Substitutions in a nanobody designed against a Paenibacillus helix-turn-helix protein

The target was a helix-turn-helix conjugative transposon-like domain-containing protein from Paenibacillus, possibly represented here by a single domain. Its binding site comprised several helices, a connecting loop and the C-terminal tail. The binder was a nanobody (VHH) of 124 residues, numbered sequentially rather than by an antibody scheme. All structures and binding effects described here were computed, not measured.

Target sequence: MEKKVPQISLSEDEFIELLLLARQNNKEATLRLIQHFEDDILYLSKFINMPSEDAVQSIKLELLQLIKHGSYGCITSD

Starting nanobody: QVQLQESGGGLVQPGGSLRLSCAASGRTFKLPTMGWFRQAPGKGREFVASIDLIFGTLDYTDSVKGRFTISRDNAKNTMYLQMNNLKPEDTATYYCARYFALPLLTGNEELFHWGQGTQVTVSS

The predicted pose of the binder on its target:
Amino acid sequence: MEKKVPQISLSEDEFIELLLLARQNNKEATLRLIQHFEDDILYLSKFINMPSEDAVQSIKLELLQLIKHGSYGCITSD
Amino acid sequence: QVQLQESGGGLVQPGGSLRLSCAASGRTFKLPTMGWFRQAPGKGREFVASIDLIFGTLDYTDSVKGRFTISRDNAKNTMYLQMNNLKPEDTATYYCARYFALPLLTGNEELFHWGQGTQVTVSS
Repeated sequence: MEKKVPQISLSEDEFIELLLLARQNNKEATLRLIQHFEDDILYLSKFINMPSEDAVQSIKLELLQLIKHGSYGCITSD
Repeated sequence: QVQLQESGGGLVQPGGSLRLSCAASGRTFKLPTMGWFRQAPGKGREFVASIDLIFGTLDYTDSVKGRFTISRDNAKNTMYLQMNNLKPEDTATYYCARYFALPLLTGNEELFHWGQGTQVTVSS
């Protein structure tokens, strides 16, 4: 029998709050956002032609730049 | 596994409007960009519009700015392209796509997922 451990998940409101805090240099919010994307980062690292640890770090650095310095547009509503 | 289904294409007169839909199903990622591309007869596929699902950033090719609007209904996991003031030059097969717009991942075709396409024809 396999018991699924609850994954840490974020509501859209919680995500936006963390993003705003991270842009104000809140280190805890920044780490939480990186954790939020960790599974995607690990999956995508397999498609980069470099050693696995270096690939993961490179994706994290690009994501950090977007979190800290990117223009965040409003999520388009219908 | 992401599956993309487009709908909403058709025949319309110049100056008319259409709304394209792209319904996504299956396994999702948190980092993707979704977008619309089009391919006119005798040409390659070209970028039309995109929405970054992480940050909500919108982008449009110059020829459609002010006429086309990309949007998303998060509850339905559906992306839309509202096309107004259509011109004969907009005639093409329109494709929905899911991809990752990080510099390290550009050009990796395995990470680009396409829908089947929907025909838009603008003719009097």

Each mutant was made from, and compared with, the best design up to that point, called the parent sequence. Residues belong to the nanobody unless assigned to the target.

Changing leucine 102 to phenylalanine and proline 103 to serine, both in CDR3, gave a large predicted loss. Leu102 had packed against target Leu66 and Pro103 against target Glu62, but the mutant had no reliable binding pose. Removing the proline ring may have loosened the loop.

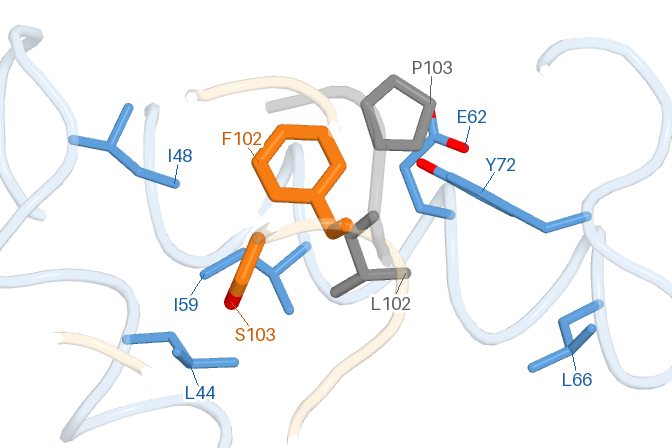
Leucine 102 to phenylalanine and proline 103 to serine near target Glu62 and Leu66, with old side chains gray, new ones orange and target residues blue. The close-ups each come from a single predicted structure, whose polar contacts are dashed; the text follows the consensus of the predictions, so the two can differ.

Phenylalanine 29 to isoleucine in CDR1, with phenylalanine 100 to alanine in CDR3, was predicted to be deleterious. Phe29 had rested on target Asp40 and Tyr43, and Phe100 on target Leu44. The mutant could not be placed with confidence, perhaps because smaller side chains covered these surfaces poorly.

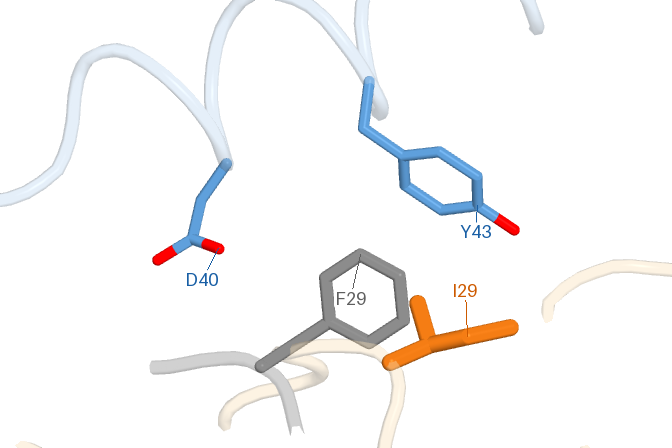
Phenylalanine 29 to isoleucine near target Asp40 and Tyr43.

Phenylalanine 55 to leucine in CDR2, with tyrosine 99 to tryptophan and leucine 102 to phenylalanine in CDR3, gave a predicted gain and became the parent sequence. Leu55 kept the contacts with target Leu19, Leu66 and Tyr72, added target Gly70, and formed a backbone-to-backbone hydrogen bond with target Gly73. Its smaller side chain may have let the chains approach more closely. Position 102 shifted from target Leu66 to target Glu62 and Leu63, while position 99 made no lasting contact before or after. Ile54 gained target Leu66 and Leu105 gained target Ile59, although Asn108 lost its hydrogen bond to the backbone of target Phe47. No one substitution could be credited, but the tolerance of Phe102 here cast suspicion on Ser103 in the first mutant.

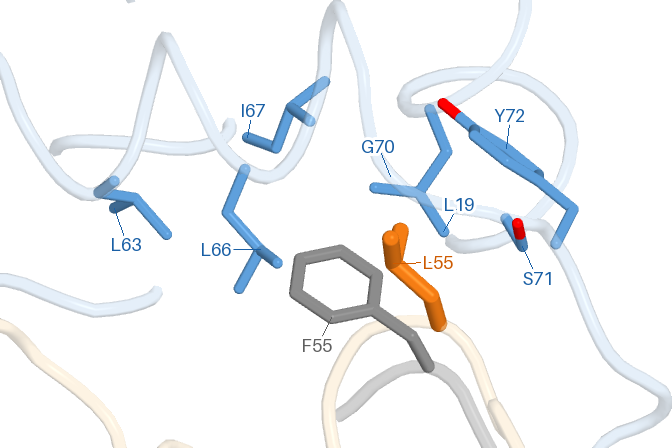
Phenylalanine 55 to leucine among target Leu19, Leu66, Gly70 and Tyr72.

In CDR1, arginine 27 to tyrosine with leucine 31 to valine produced a large predicted loss. Arg27 had hydrogen-bonded to the backbone of target Asp39 and lain against target Tyr43. Leu31 had contacted target Phe37, Asp40 and Leu63, its backbone bonding to that aspartate. No dependable pose remained, possibly because tyrosine lacked the charge suited to this acidic patch and valine lacked leucine's reach.

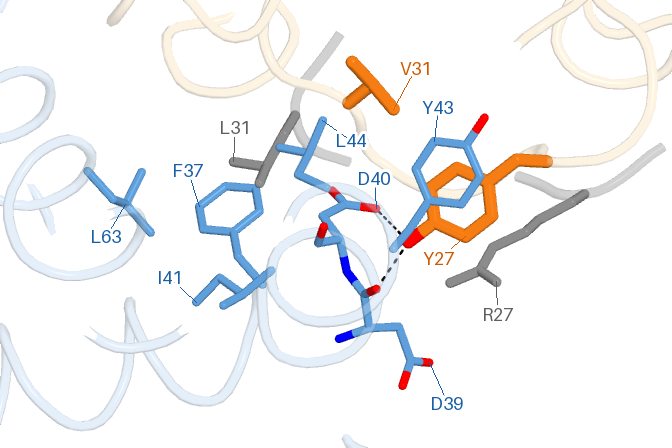
Arginine 27 to tyrosine and leucine 31 to valine near target Phe37, Asp39, Asp40 and Tyr43.

Threonine 57 to serine in CDR2, paired with proline 103 to serine, was predicted to be strongly deleterious. Thr57 had hydrogen-bonded to the backbone of target Ser71, and the mutant's placement was uncertain. Since serine retains a hydroxyl, the likelier cause was loss of the proline beside target Glu62, though the effects were not separated.

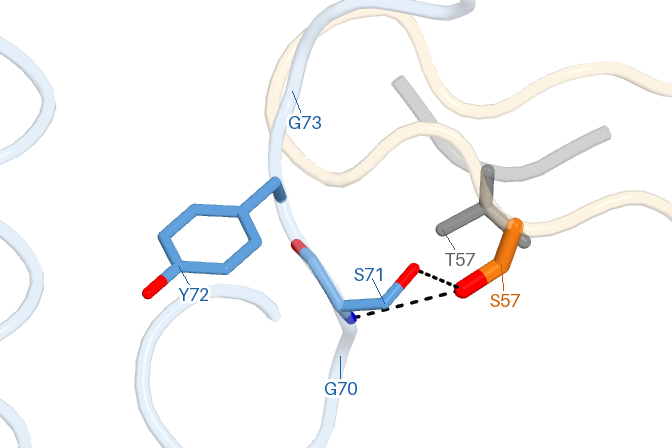
Threonine 57 to serine beside target Gly70 to Gly73.

Combining lysine 30 to arginine, glycine 56 to serine and phenylalanine 102 to glutamine led to a large predicted loss. Lys30 had packed against target His36 and Phe37, with a backbone bond to target Asp40, while Gly56 only grazed the target's tail. No convincing complex emerged. A polar amide at 102 may have been poorly suited to target Leu63.

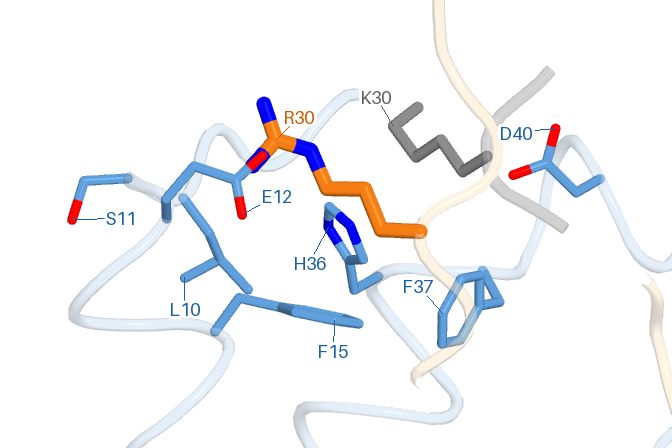
Lysine 30 to arginine near target His36, Phe37 and Asp40.

Lysine 30 to histidine, leucine 55 to isoleucine and leucine 105 to isoleucine were together predicted to be strongly deleterious. All three sites had contacted the target, with Leu105 lying against the nonpolar target residues Leu44, Ile48 and Ile59. The new pose was unresolved. Isoleucine branches nearer the backbone than leucine and may have fitted badly, while histidine lacks lysine's long, flexible chain.

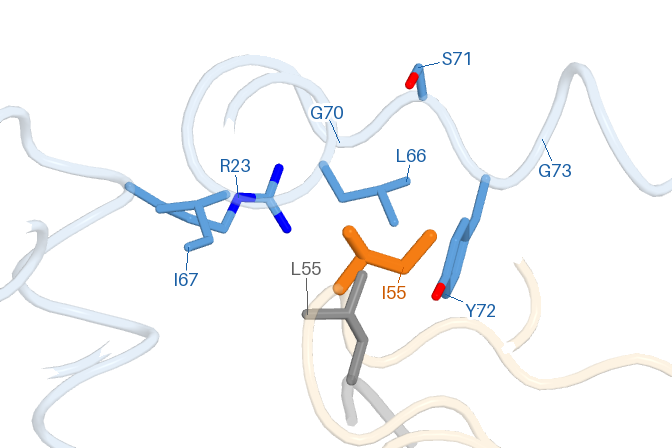
Leucine 55 to isoleucine near target Leu66, Gly70, Tyr72 and Gly73.

A mutant carrying isoleucine 54 to histidine and proline 103 to leucine showed a large predicted loss and no trustworthy pose. Ile54 had packed against target Phe37 and Leu66, an unpromising setting for a polar ring. Leucine at 103, like serine, would have removed proline's restraint on the backbone.

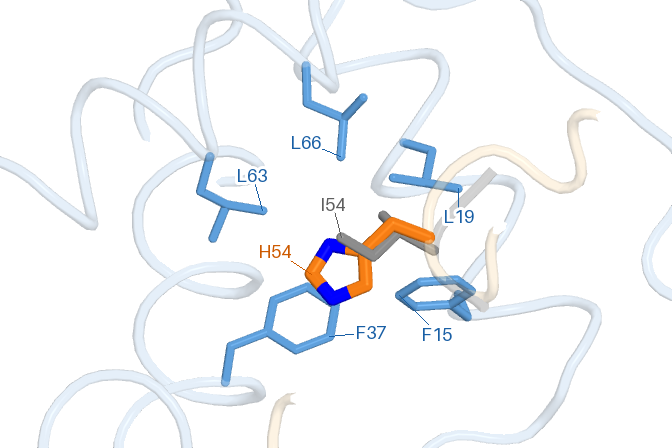
Isoleucine 54 to histidine near target Phe37, Leu63 and Leu66.

Phenylalanine 29 to leucine, phenylalanine 102 to methionine and leucine 104 to tyrosine caused a large predicted loss. Leu104 had sat against target Ile48, Ser58 and Glu62, with a backbone bond to the glutamate. The mutant had no well-defined pose. Tyrosine may have crowded this site, but the interfacial rings at 29 and 102 were also gone.

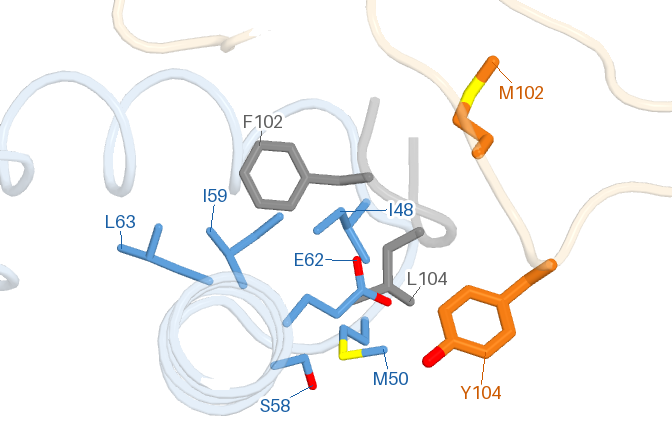
Phenylalanine 102 to methionine and leucine 104 to tyrosine near target Ile48, Ser58, Glu62 and Leu63.

Threonine 57 to arginine with leucine 104 to phenylalanine was predicted to be deleterious. Arg57 touched target Ser71 without threonine's hydrogen bond. Phe104 kept its neighbors and added target Ile59, but lost the backbone bond to target Glu62, and Leu105 lost target Ile59. The extra bulk apparently did not compensate for the missing bonds.

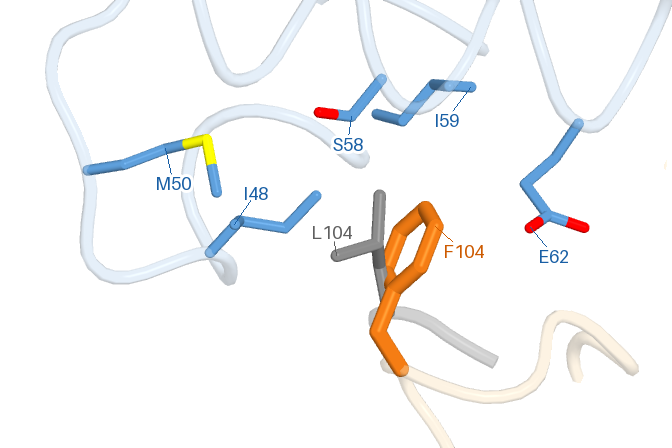
Leucine 104 to phenylalanine among target Ile48, Ser58, Ile59 and Glu62.

Glycine 56 to asparagine with leucine 104 to valine was predicted to be neutral, and the parent sequence was retained. Asn56 gave up glycine's marginal contact with the tail. Val104 exchanged target Ser58 for Ile59 while keeping target Ile48 and the bond to target Glu62, and Asn108 regained its bond to target Phe47. A smaller aliphatic residue thus seemed acceptable at 104.

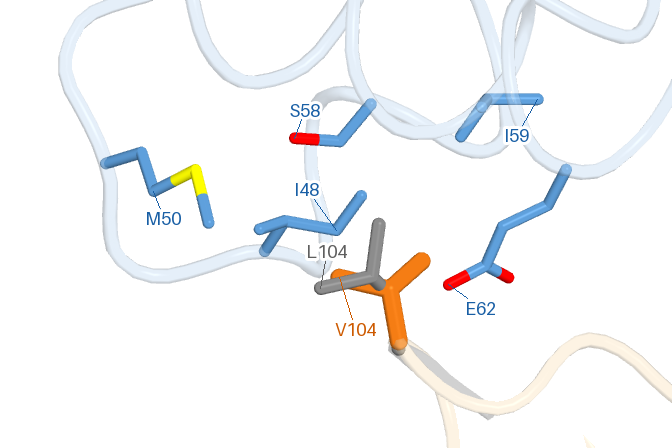
Leucine 104 to valine among target Ile48, Ser58, Ile59 and Glu62.

Threonine 57 to tyrosine and proline 103 to tyrosine resulted in a large predicted loss. Bulky rings replaced the compact residues beside target Ser71 and Glu62, and no credible pose was found. Either crowding or a looser CDR3 could have been responsible.

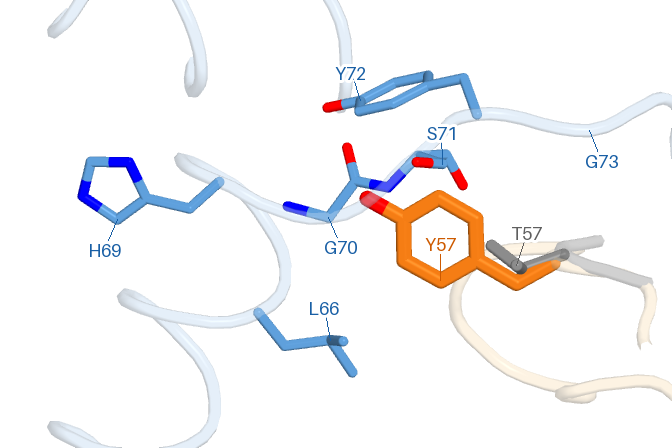
Threonine 57 to tyrosine near target Gly70, Ser71 and Tyr72.

Isoleucine 54 to leucine with alanine 101 to serine was predicted to be beneficial, and this mutant became the parent sequence. Leu54 kept target Phe37 and Leu66 and also reached target Leu63. Phe102 picked up target Leu66 as Leu55 released it. Position 101 had no persistent contact in either form, so better nonpolar packing at 54 was a plausible explanation, although serine may have influenced CDR3.

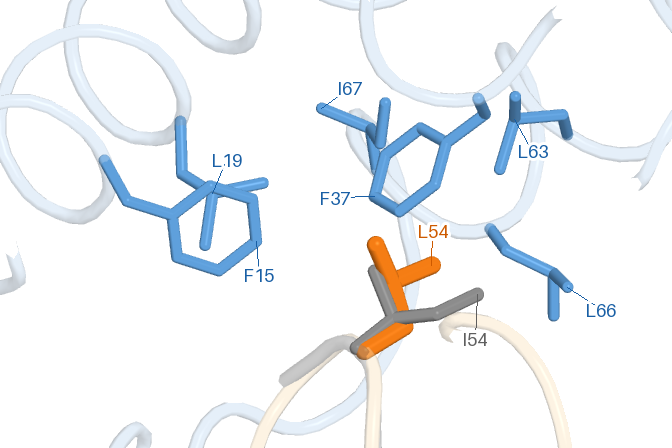
Isoleucine 54 to leucine among target Phe37, Leu63 and Leu66.

Arginine 27 to glutamine with threonine 57 to serine brought a large predicted loss and left the pose in doubt. Both original residues had hydrogen-bonded to the target backbone, at Asp39 and Ser71 respectively. Glutamine removed a positive charge near acidic residues, and serine lacked a methyl group that may have oriented the hydroxyl.

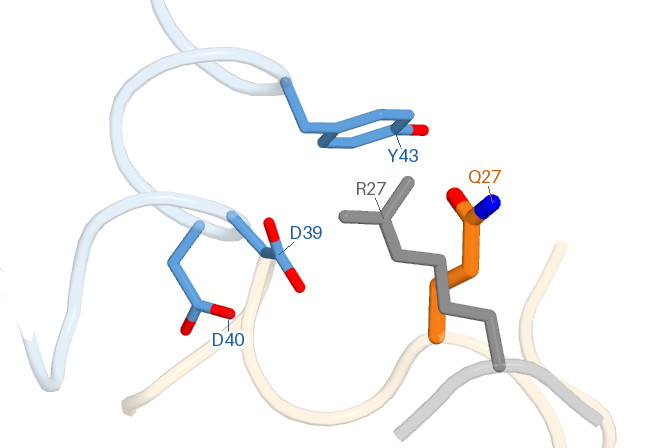
Arginine 27 to glutamine near target Asp39, Asp40 and Tyr43.

Leucine 31 to glycine with leucine 54 to tyrosine was predicted to be strongly deleterious. Both leucines had packed on target Phe37, and the mutant could not be reliably positioned. Glycine probably left a gap, while tyrosine may have been too large or polar for the nonpolar patch.

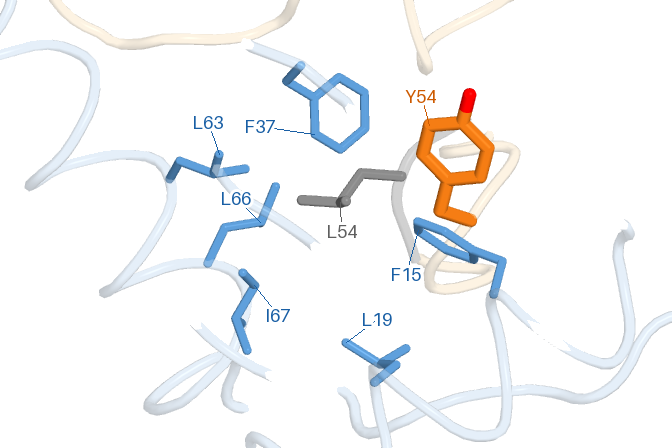
Leucine 54 to tyrosine near target Phe37, Leu63 and Leu66.

Leucine 53 to alanine with asparagine 108 to serine gave a predicted loss. Position 53 lost a faint contact with target Ile75, and Ser108 only brushed target Phe47, against which asparagine had packed. Trimming these peripheral side chains presumably reduced the buried surface.

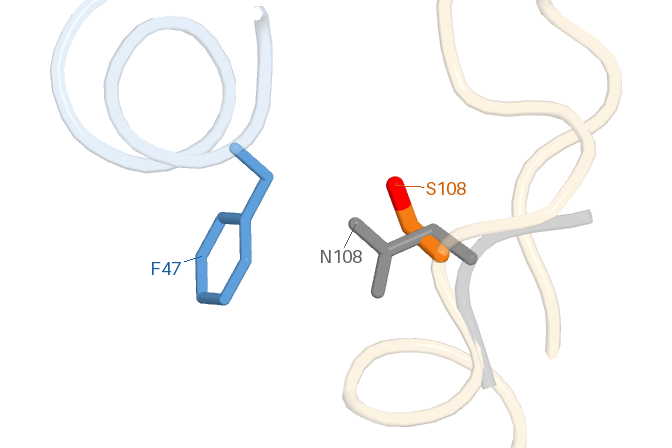
Asparagine 108 to serine beside target Phe47.

Lysine 30 to arginine, leucine 104 to lysine and leucine 105 to methionine together gave a large predicted loss, with no secure pose. Although target Glu62 was nearby, Lys104 would have brought a charge into the nonpolar patch the two leucines had covered around target Ile48. Arg30 or Met105 could also have contributed.

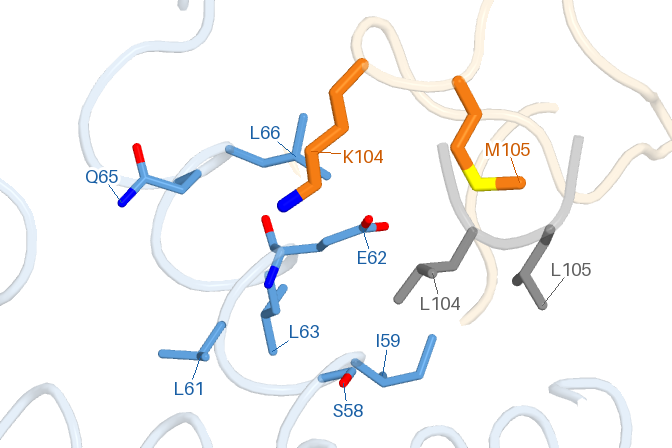
Leucine 104 to lysine and leucine 105 to methionine near target Ser58, Ile59 and Glu62.

Leucine 54 to arginine with leucine 55 to phenylalanine was predicted to be strongly deleterious, and the binding mode became uncertain. Leu55 had lain against target Gly70 and Tyr72, but phenylalanine had been accommodated there in the starting design. The likelier problem was a charge facing target Phe37, Leu63 and Leu66 from position 54.

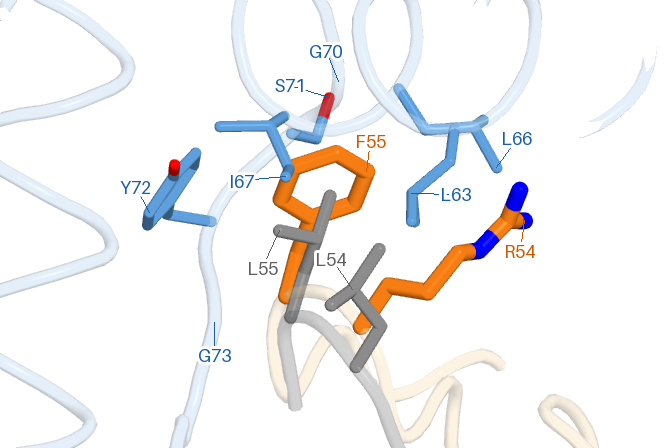
Leucine 54 to arginine and leucine 55 to phenylalanine near target Leu63, Leu66 and Tyr72.

Aspartate 52 to phenylalanine with leucine 53 to tryptophan, both in CDR2, yielded a predicted gain and was carried forward. Asp52 had made no stable contact, whereas Phe52 packed on target Leu66. Trp53 lost leucine's faint contact with target Ile75, and Leu54 released target Leu63 and Leu66. Thr57 added packing against target Ser71. In the framework, Ser71 met target Asp78 and Arg72 hydrogen-bonded to the backbone of target Ile75. Both the new nonpolar contact and closer engagement of the tail may have helped.

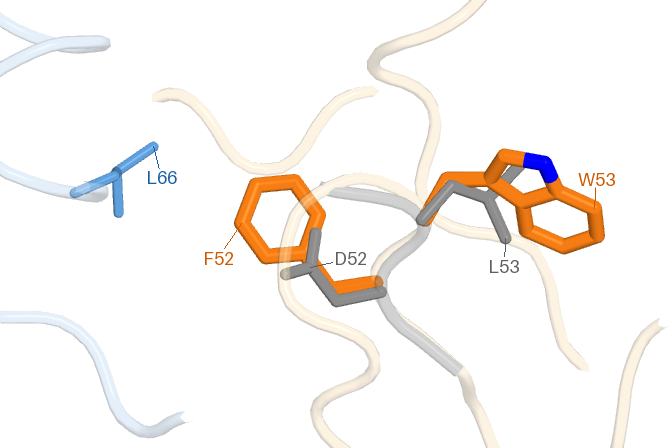
Aspartate 52 to phenylalanine and leucine 53 to tryptophan, with target Leu66.

This mutant was the best design overall, with a confidently modelled interface and a large predicted gain over the start. Its accumulated substitutions were Phe52, Trp53, Leu54, Leu55, Trp99, Ser101 and Phe102.

Final nanobody: QVQLQESGGGLVQPGGSLRLSCAASGRTFKLPTMGWFRQAPGKGREFVASIFWLLGTLDYTDSVKGRFTISRDNAKNTMYLQMNNLKPEDTATYYCARWFSFPLLTGNEELFHWGQGTQVTVSS

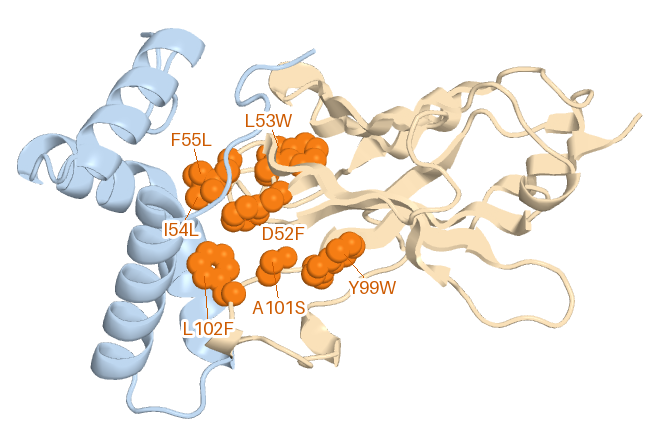
The final complex, with the target pale blue, the nanobody pale orange and side chains that differ from the start as orange spheres.

The predictions favored nonpolar coverage of the target's helices, edged by hydrogen bonds involving the backbone. In CDR3, this meant Phe100 on target Leu44, Phe102 across target Leu44, Ile59, Glu62, Leu63 and Leu66, proline at 103, leucine or valine at 104, and leucine at 105, with Glu110 and Leu111 against target Phe47. In CDR1, they favored keeping Arg27, Phe29, Lys30 and Leu31 along the target surface from His36 to Tyr43. In CDR2, they favored phenylalanine at 52 and leucines at 54 and 55, with Thr57 bonding to target Ser71, while framework Arg72 and Asn74 held the tail. They argued against replacing Pro103, placing polar or charged side chains at 54 or 102, introducing rings or charge at 104, and shrinking the CDR1 contact residues. Because substitutions were always made in groups, these single-position preferences remain inferences.